# Fitting a nanobody to thioredoxin-2

How can a binder cover an exposed tryptophan and its nonpolar neighbours while satisfying the backbone groups and charges around them? That is the problem at the redox-active site of thioredoxin-2 from Drosophila yakuba. All structures and binding outcomes here are predictions from modelling, not measurements.

Target: MVYQIKDKADLNGQLTKASGKLVVLDFFATWCGPCKMISPKLAELSTQYADTVVVLKVDVDECEDIAMEYNISSMPTFVFLKNGVKVEEFAGANAQRLEDVIKANI

Starting nanobody: EVQLVESGGGLVQPGGSLTLSCAASGFDGVVDDAAWYRQAPGKKRELVAGIDSDGDAAYMDSVKGRFTISRDNAKNSVYLQMNSLRAEDTAVYYCAAGEGGPRMKIYWGQGTLVTVSS

Here is the predicted structure of the unmutated complex.
Amino acid sequence: MVYQIKDKADLNGQLTKASGKLVVLDFFATWCGPCKMISPKLAELSTQYADTVVVLKVDVDECEDIAMEYNISSMPTFVFLKNGVKVEEFAGANAQRLEDVIKANI
Amino acid sequence: EVQLVESGGGLVQPGGSLTLSCAASGFDGVVDDAAWYRQAPGKKRELVAGIDSDGDAAYMDSVKGRFTISRDNAKNSVYLQMNSLRAEDTAVYYCAAGEGGPRMKIYWGQGTLVTVSS
Repeated sequence: MVYQIKDKADLNGQLTKASGKLVVLDFFATWCGPCKMISPKLAELSTQYADTVVVLKVDVDECEDIAMEYNISSMPTFVFLKNGVKVEEFAGANAQRLEDVIKANI
Repeated sequence: EVQLVESGGGLVQPGGSLTLSCAASGFDGVVDDAAWYRQAPGKKRELVAGIDSDGDAAYMDSVKGRFTISRDNAKNSVYLQMNSLRAEDTAVYYCAAGEGGPRMKIYWGQGTLVTVSS
């Protein structure tokens, strides 16, 4: 399931709700071509792993404070959290790596 | 060295028009994705318009129908046509562009001031 975060309070609520699951944060901008290119694959993975993975999208222009907290400098950037703790992070529209990291952490 | 150089800002009366230009150089190839941002005094920077590699454009609600983003790949340039300008459009306008490839690093211009004053 893919959900777009509205603000910091919303992010905190979604992280609490996702306890026990792998959370994938997808940092993007609306004009970012590679962000759009990988979006169908991310949606596919969110459905395939719906029992164990929650996908949360963060628009860096709408949620600048969250993007600054995570030190986002290029896009897309994927941050992987489990029970509030970061287990992996990488930048770039790499579909194979995205799936590999998901599999390794569920 | 990657550079984005904005031009076309200035003083204009309400209802007037301006065209902003952003010339890109130093990129390894053509700029794929670009955007215009603005920052008014005392406000956070906001996305005004963006255009992706497919040519799809999107706009903030307050500028829809008045502003048009476009690009010319042959000149590696990005434009913002601003019509029906209002006082609230007064801001420094920044060009932003992404370097191509699967990871988009964003480059910024220095900004060009637009003042809309009666």

Numbering is sequential along each chain, and residues are the binder's unless marked as the target's.

Initially, D33, A35, Y37, L47, A96, M104 and I106 surround target W31. Y37 hydrogen-bonds to target W31 and D61, D52 forms a salt bridge with target K36, and M104 pairs backbones with target M75.

## CDR2 and CDR3 around the site

Q: Can D56→I be expected to out-bind the starting design?

A: No, it is predicted to fall short. Neither residue at this CDR2 position holds a target contact. Although contacts form elsewhere, the salt bridge from D52 to target K36 disappears, which may explain the decline.

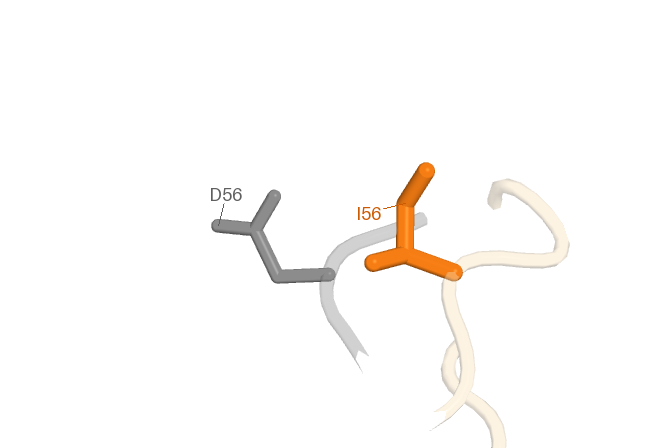
D56→I, with the old side chain gray and the new orange; target residues, blue in close-ups, are too distant to appear. Here and below, any dashes link polar atoms that lie close in one sampled model; the description keeps to bonds found in a majority of the models.

Q: Might M104→L bind more poorly?

A: Yes, poorer binding is expected. Leucine keeps this CDR3 position's backbone bond and its contacts with target W31, C32 and P34, but no longer rests against target M75. Methionine's longer reach may suit these particular surroundings.

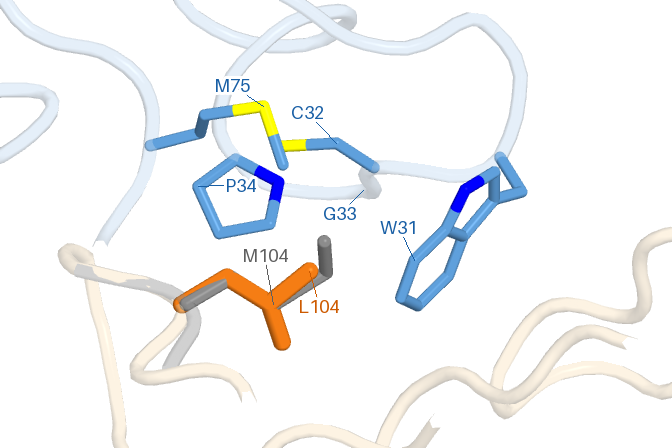
M104→L beside target W31, C32, P34 and M75.

Q: Would R103→E be worth keeping?

A: Yes, predicted binding improves, and it becomes the running best. Both CDR3 residues lie against target S74, A91 and G92. Glutamate, a good acceptor, adds a hydrogen bond to target S74, a plausible source of the gain.

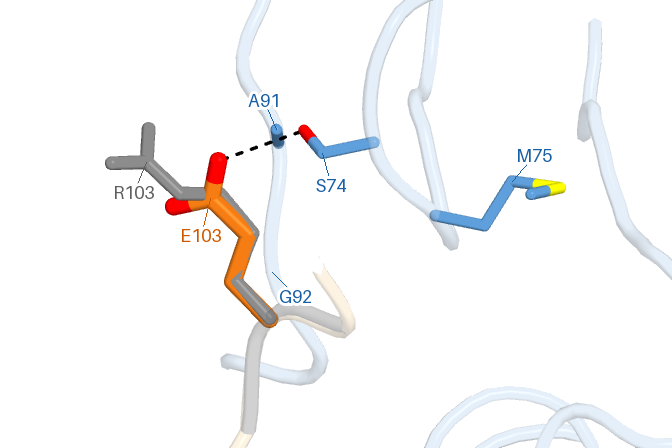
R103→E beside target S74, A91 and G92.

Q: What does A58→V do to binding strength?

A: Computed strength increases, and the edit stays. Alanine has no lasting contact here in CDR2, whereas valine reaches target T30. Its branched side chain probably covers some of threonine's nonpolar surface.

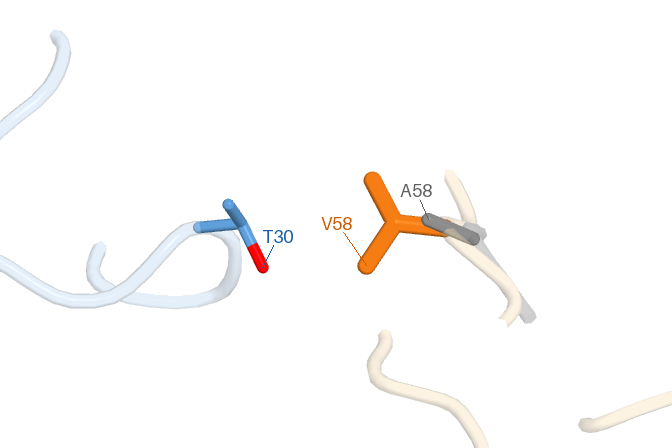
A58→V beside target T30.

## The surfaces facing target W31 and M75

Q: Can D33→V/G50→Y/D52→F/M104→I out-bind the running best?

A: No, it falls far short in the prediction. All four new side chains meet target W31, but A35 and Y37 stop packing against it. Also gone are D33's hydrogen bond to the target G33 backbone and D52's salt bridge. Crowding and lost polar bonds could both contribute.

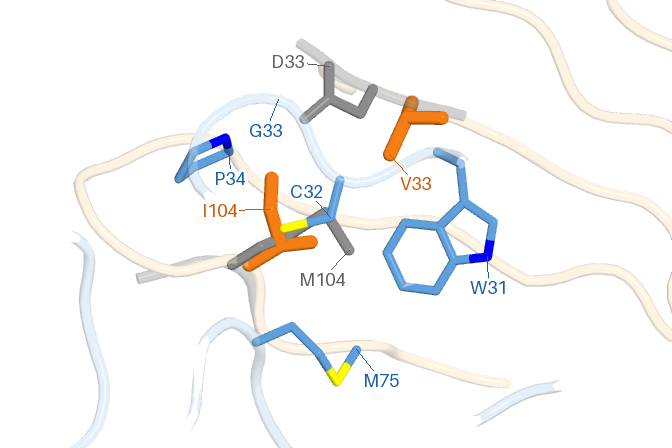
M104→I and D33→V beside target W31, G33, P34 and M75.

Q: Might S53→N/A57→L/G98→L/I106→L weaken binding?

A: No, it should bind slightly better, and all four edits carry forward. In CDR3, G98 only grazes target W31, while L98 covers target W31, C32 and M75. L106 preserves isoleucine's packing and adds a backbone bond with target S73. In CDR2, N53 just reaches the target and L57 stays clear.

Meanwhile, P102 releases target A93, and E103 trades its bond to target S74 for one involving backbone. Better nonpolar coverage may narrowly outweigh the losses, though no edit is isolated.

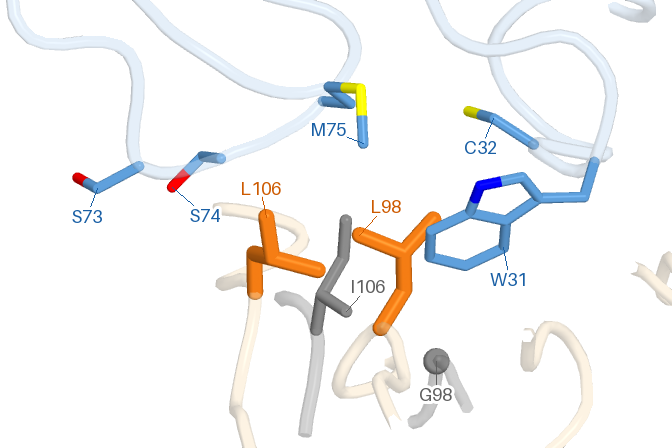
I106→L and G98→L beside target W31, C32, S73 and M75.

Q: Would A35→M/N53→T/A97→I/L106→K be worth adopting?

A: No, predicted binding declines sharply. No reliable complex emerges, so the new contacts are unknown. A35 and L106 both border target W31 in the running best, making added bulk at the first and charge at the second reasonable suspects.

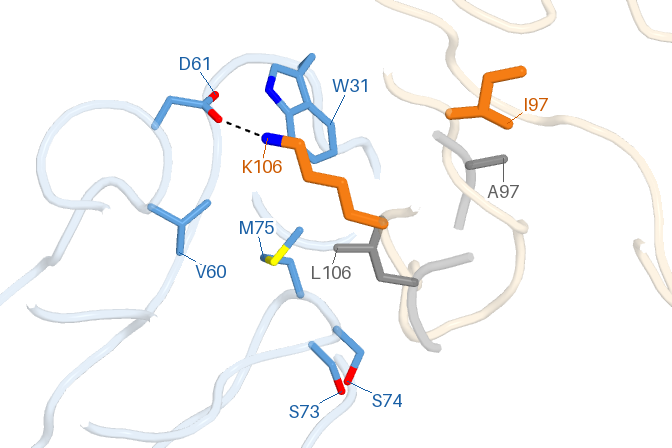
L106→K and A97→I with target W31, D61, S73 and M75.

Q: What is the impact of D28→T/G55→D/M104→L?

A: Modelled binding strengthens slightly, giving a new running best. Positions 28 and 55 remain out of contact. L104 keeps the backbone bond and its contact with target P34, and exchanges target G92 for M75. This edit fared worse alone earlier, so either the remodelled CDR3 suits it or its companions compensate.

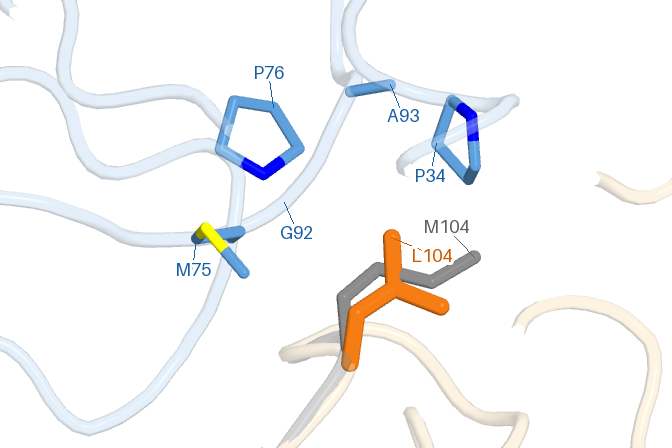
M104→L beside target P34, M75 and G92.

## CDR2 beside target T30 and W31

Q: Can V58→Q out-bind the running best?

A: No, the prediction is a tie, so valine stays. V58 now only brushes target T30 and W31, while glutamine lies against target T30 and hydrogen-bonds to it. Losses elsewhere, including a salt bridge from R45 to target E64, may cancel that gain.

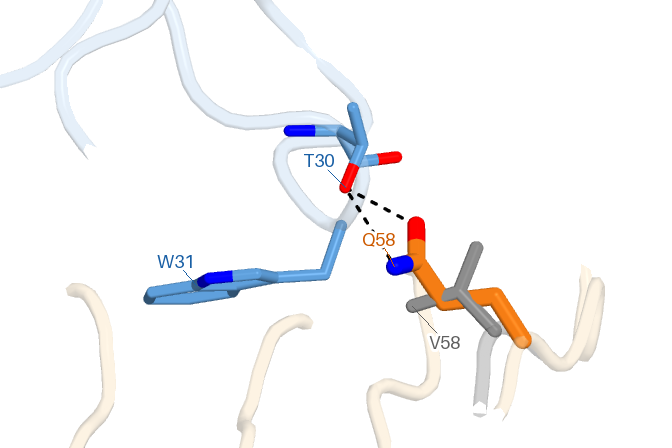
V58→Q beside target T30 and W31.

Q: Might G50→A bind more poorly?

A: Yes, far poorer binding is expected. Glycine hardly meets target W31; alanine presses against it, and Y37 and A96 lose their packing on the ring. As with tyrosine earlier, a side chain here seems to unseat the tryptophan.

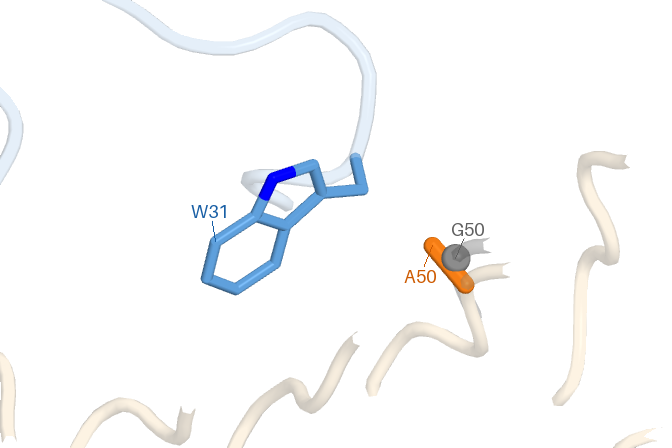
G50→A beside target W31.

Q: Would I→W at position 51 be worth keeping?

A: No, I51→W lowers predicted binding. Either residue only skims target W31. D52 gains contact with that ring and D56 forms a salt bridge with target K36, so the contacts do not explain the decline.

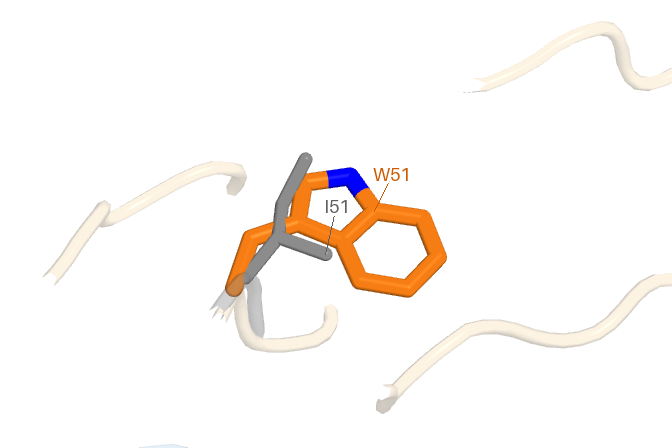
I51→W, with no target residue near enough to draw.

## CDR1 and the CDR3 rim

Q: How does D33→F/E99→S/P102→T affect binding?

A: Computed binding weakens greatly, and the binder cannot be placed with confidence. Of the replaced residues, only D33 has firm contacts, with target W31 and G33. Phenylalanine's side chain cannot reproduce its hydrogen bond, a possible cause that this trial does not isolate.

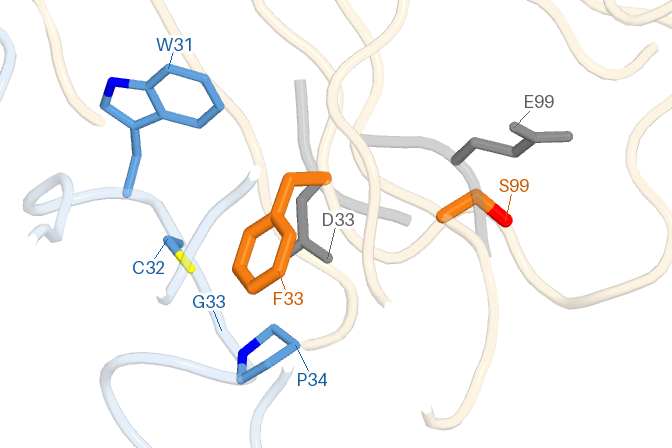
D33→F and E99→S with target W31, C32, G33 and P34.

Q: Can V30→P/P102→V/L104→M/K105→T beat the running best?

A: No, it ties in the model and is set aside. Position 30 stays off the target, and 102 and 105 remain marginal. Methionine loses packing against target M75 but retains the backbone bond and contact with target P34, apparently enough here.

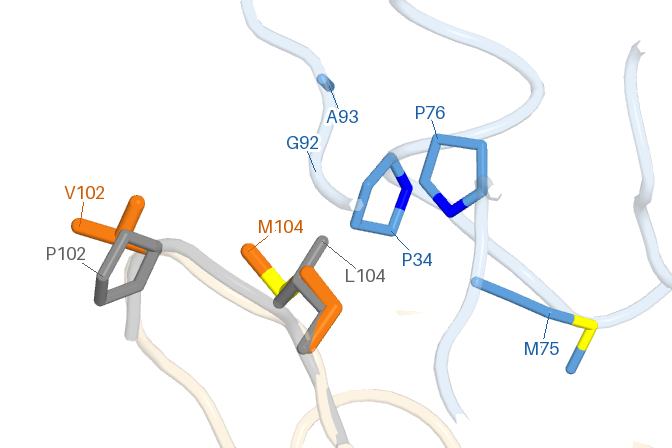
L104→M and P102→V beside target P34, M75 and G92.

Q: Might V31→I/V58→I/L98→A/P102→Y bind less well?

A: Yes, much weaker binding is expected. Position 31 stays out of contact, I58 meets target T30, and Y102 reaches target M37 and A93, pairing backbones with the latter. However, A98 gives up all of leucine's contacts, and Y37 loses its packing against target W31. Gains at the rim seem unable to repay central losses.

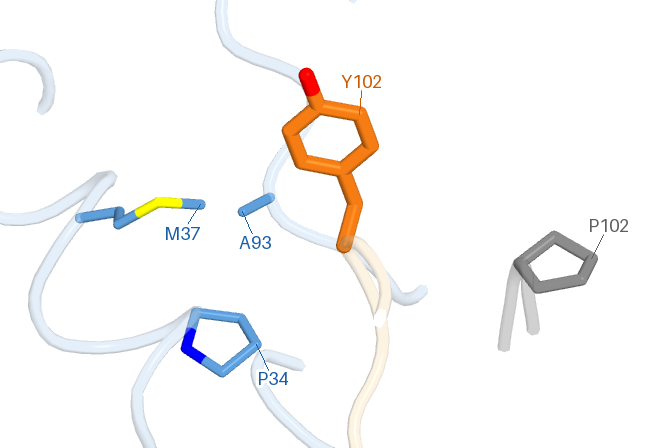
P102→Y near target P34, M37 and A93, with the old binder laid onto the new pose.

Q: Would V30→P/D32→T/D56→I/P102→V be worth adopting?

A: Not especially; predicted binding barely changes, and the running best stands. These positions have little or no target contact before or after. New contacts from K44 and D52 may offset the lost salt bridge between R45 and target E64.

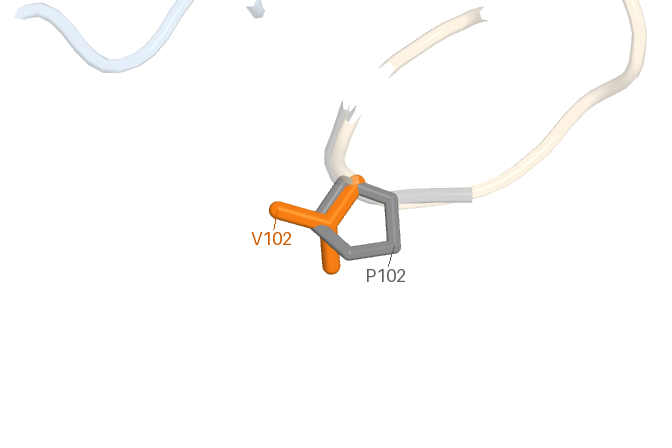
P102→V, with no target residue within drawing range.

Q: What does G101→E do to binding strength?

A: Predicted strength rises slightly, and the edit is kept. Neither residue steadily touches the target. E103 loses its backbone bond to target S74 and L104 its packing against target M75, leaving the gain unexplained.

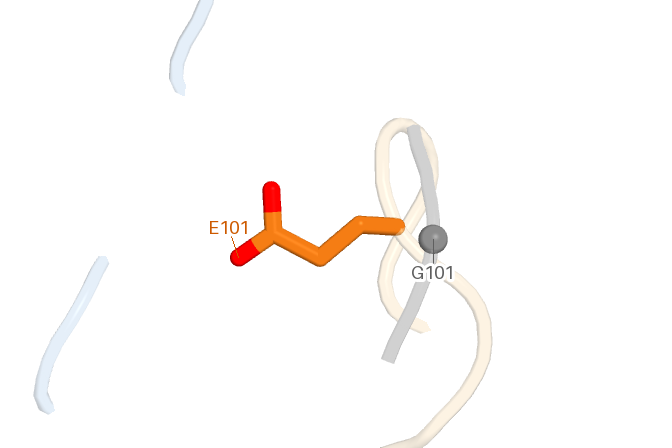
G101→E, with no target residue close enough to show.

## The whole interface

The overall best carries D28→T/S53→N/G55→D/A57→L/A58→V/G98→L/G101→E/R103→E/M104→L/I106→L. Its interface is confidently modelled, and it is predicted to bind far better than the start.

Final nanobody: EVQLVESGGGLVQPGGSLTLSCAASGFTGVVDDAAWYRQAPGKKRELVAGIDNDDDLVYMDSVKGRFTISRDNAKNSVYLQMNSLRAEDTAVYYCAALEGEPELKLYWGQGTLVTVSS

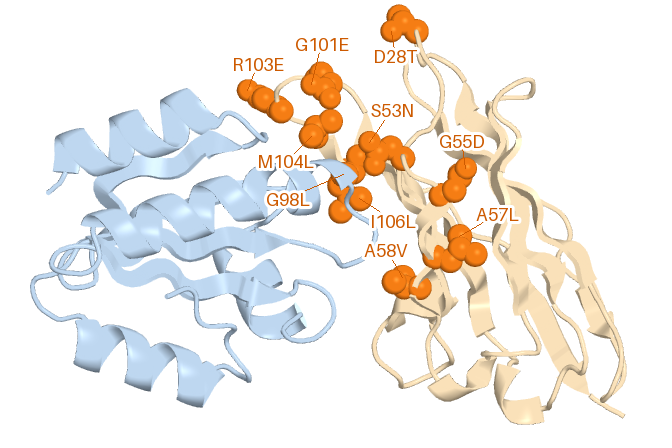
The final complex, with the target pale blue, the binder pale orange and changed side chains as orange spheres.

The predictions favor a snug, largely nonpolar enclosure for target W31: small A35 and A96, aromatic Y37, and leucines at 47, 98 and 106, with glycine at 50 leaving room. Around it, they favor keeping the polar bonds of D33, Y37 and D52, and backbone pairing from 104 and 106 to target M75 and S73.

Glutamate suits 103, valine or glutamine suits 58, and the choice of leucine or methionine at 104 appears to depend on context. The predictions argue against enlarging 50 or placing tryptophan at 51. Less certainly, because those edits came in groups, they discourage hydrophobic replacements at 33 and 52, bulk at 35, shrinking 98 and charge at 106.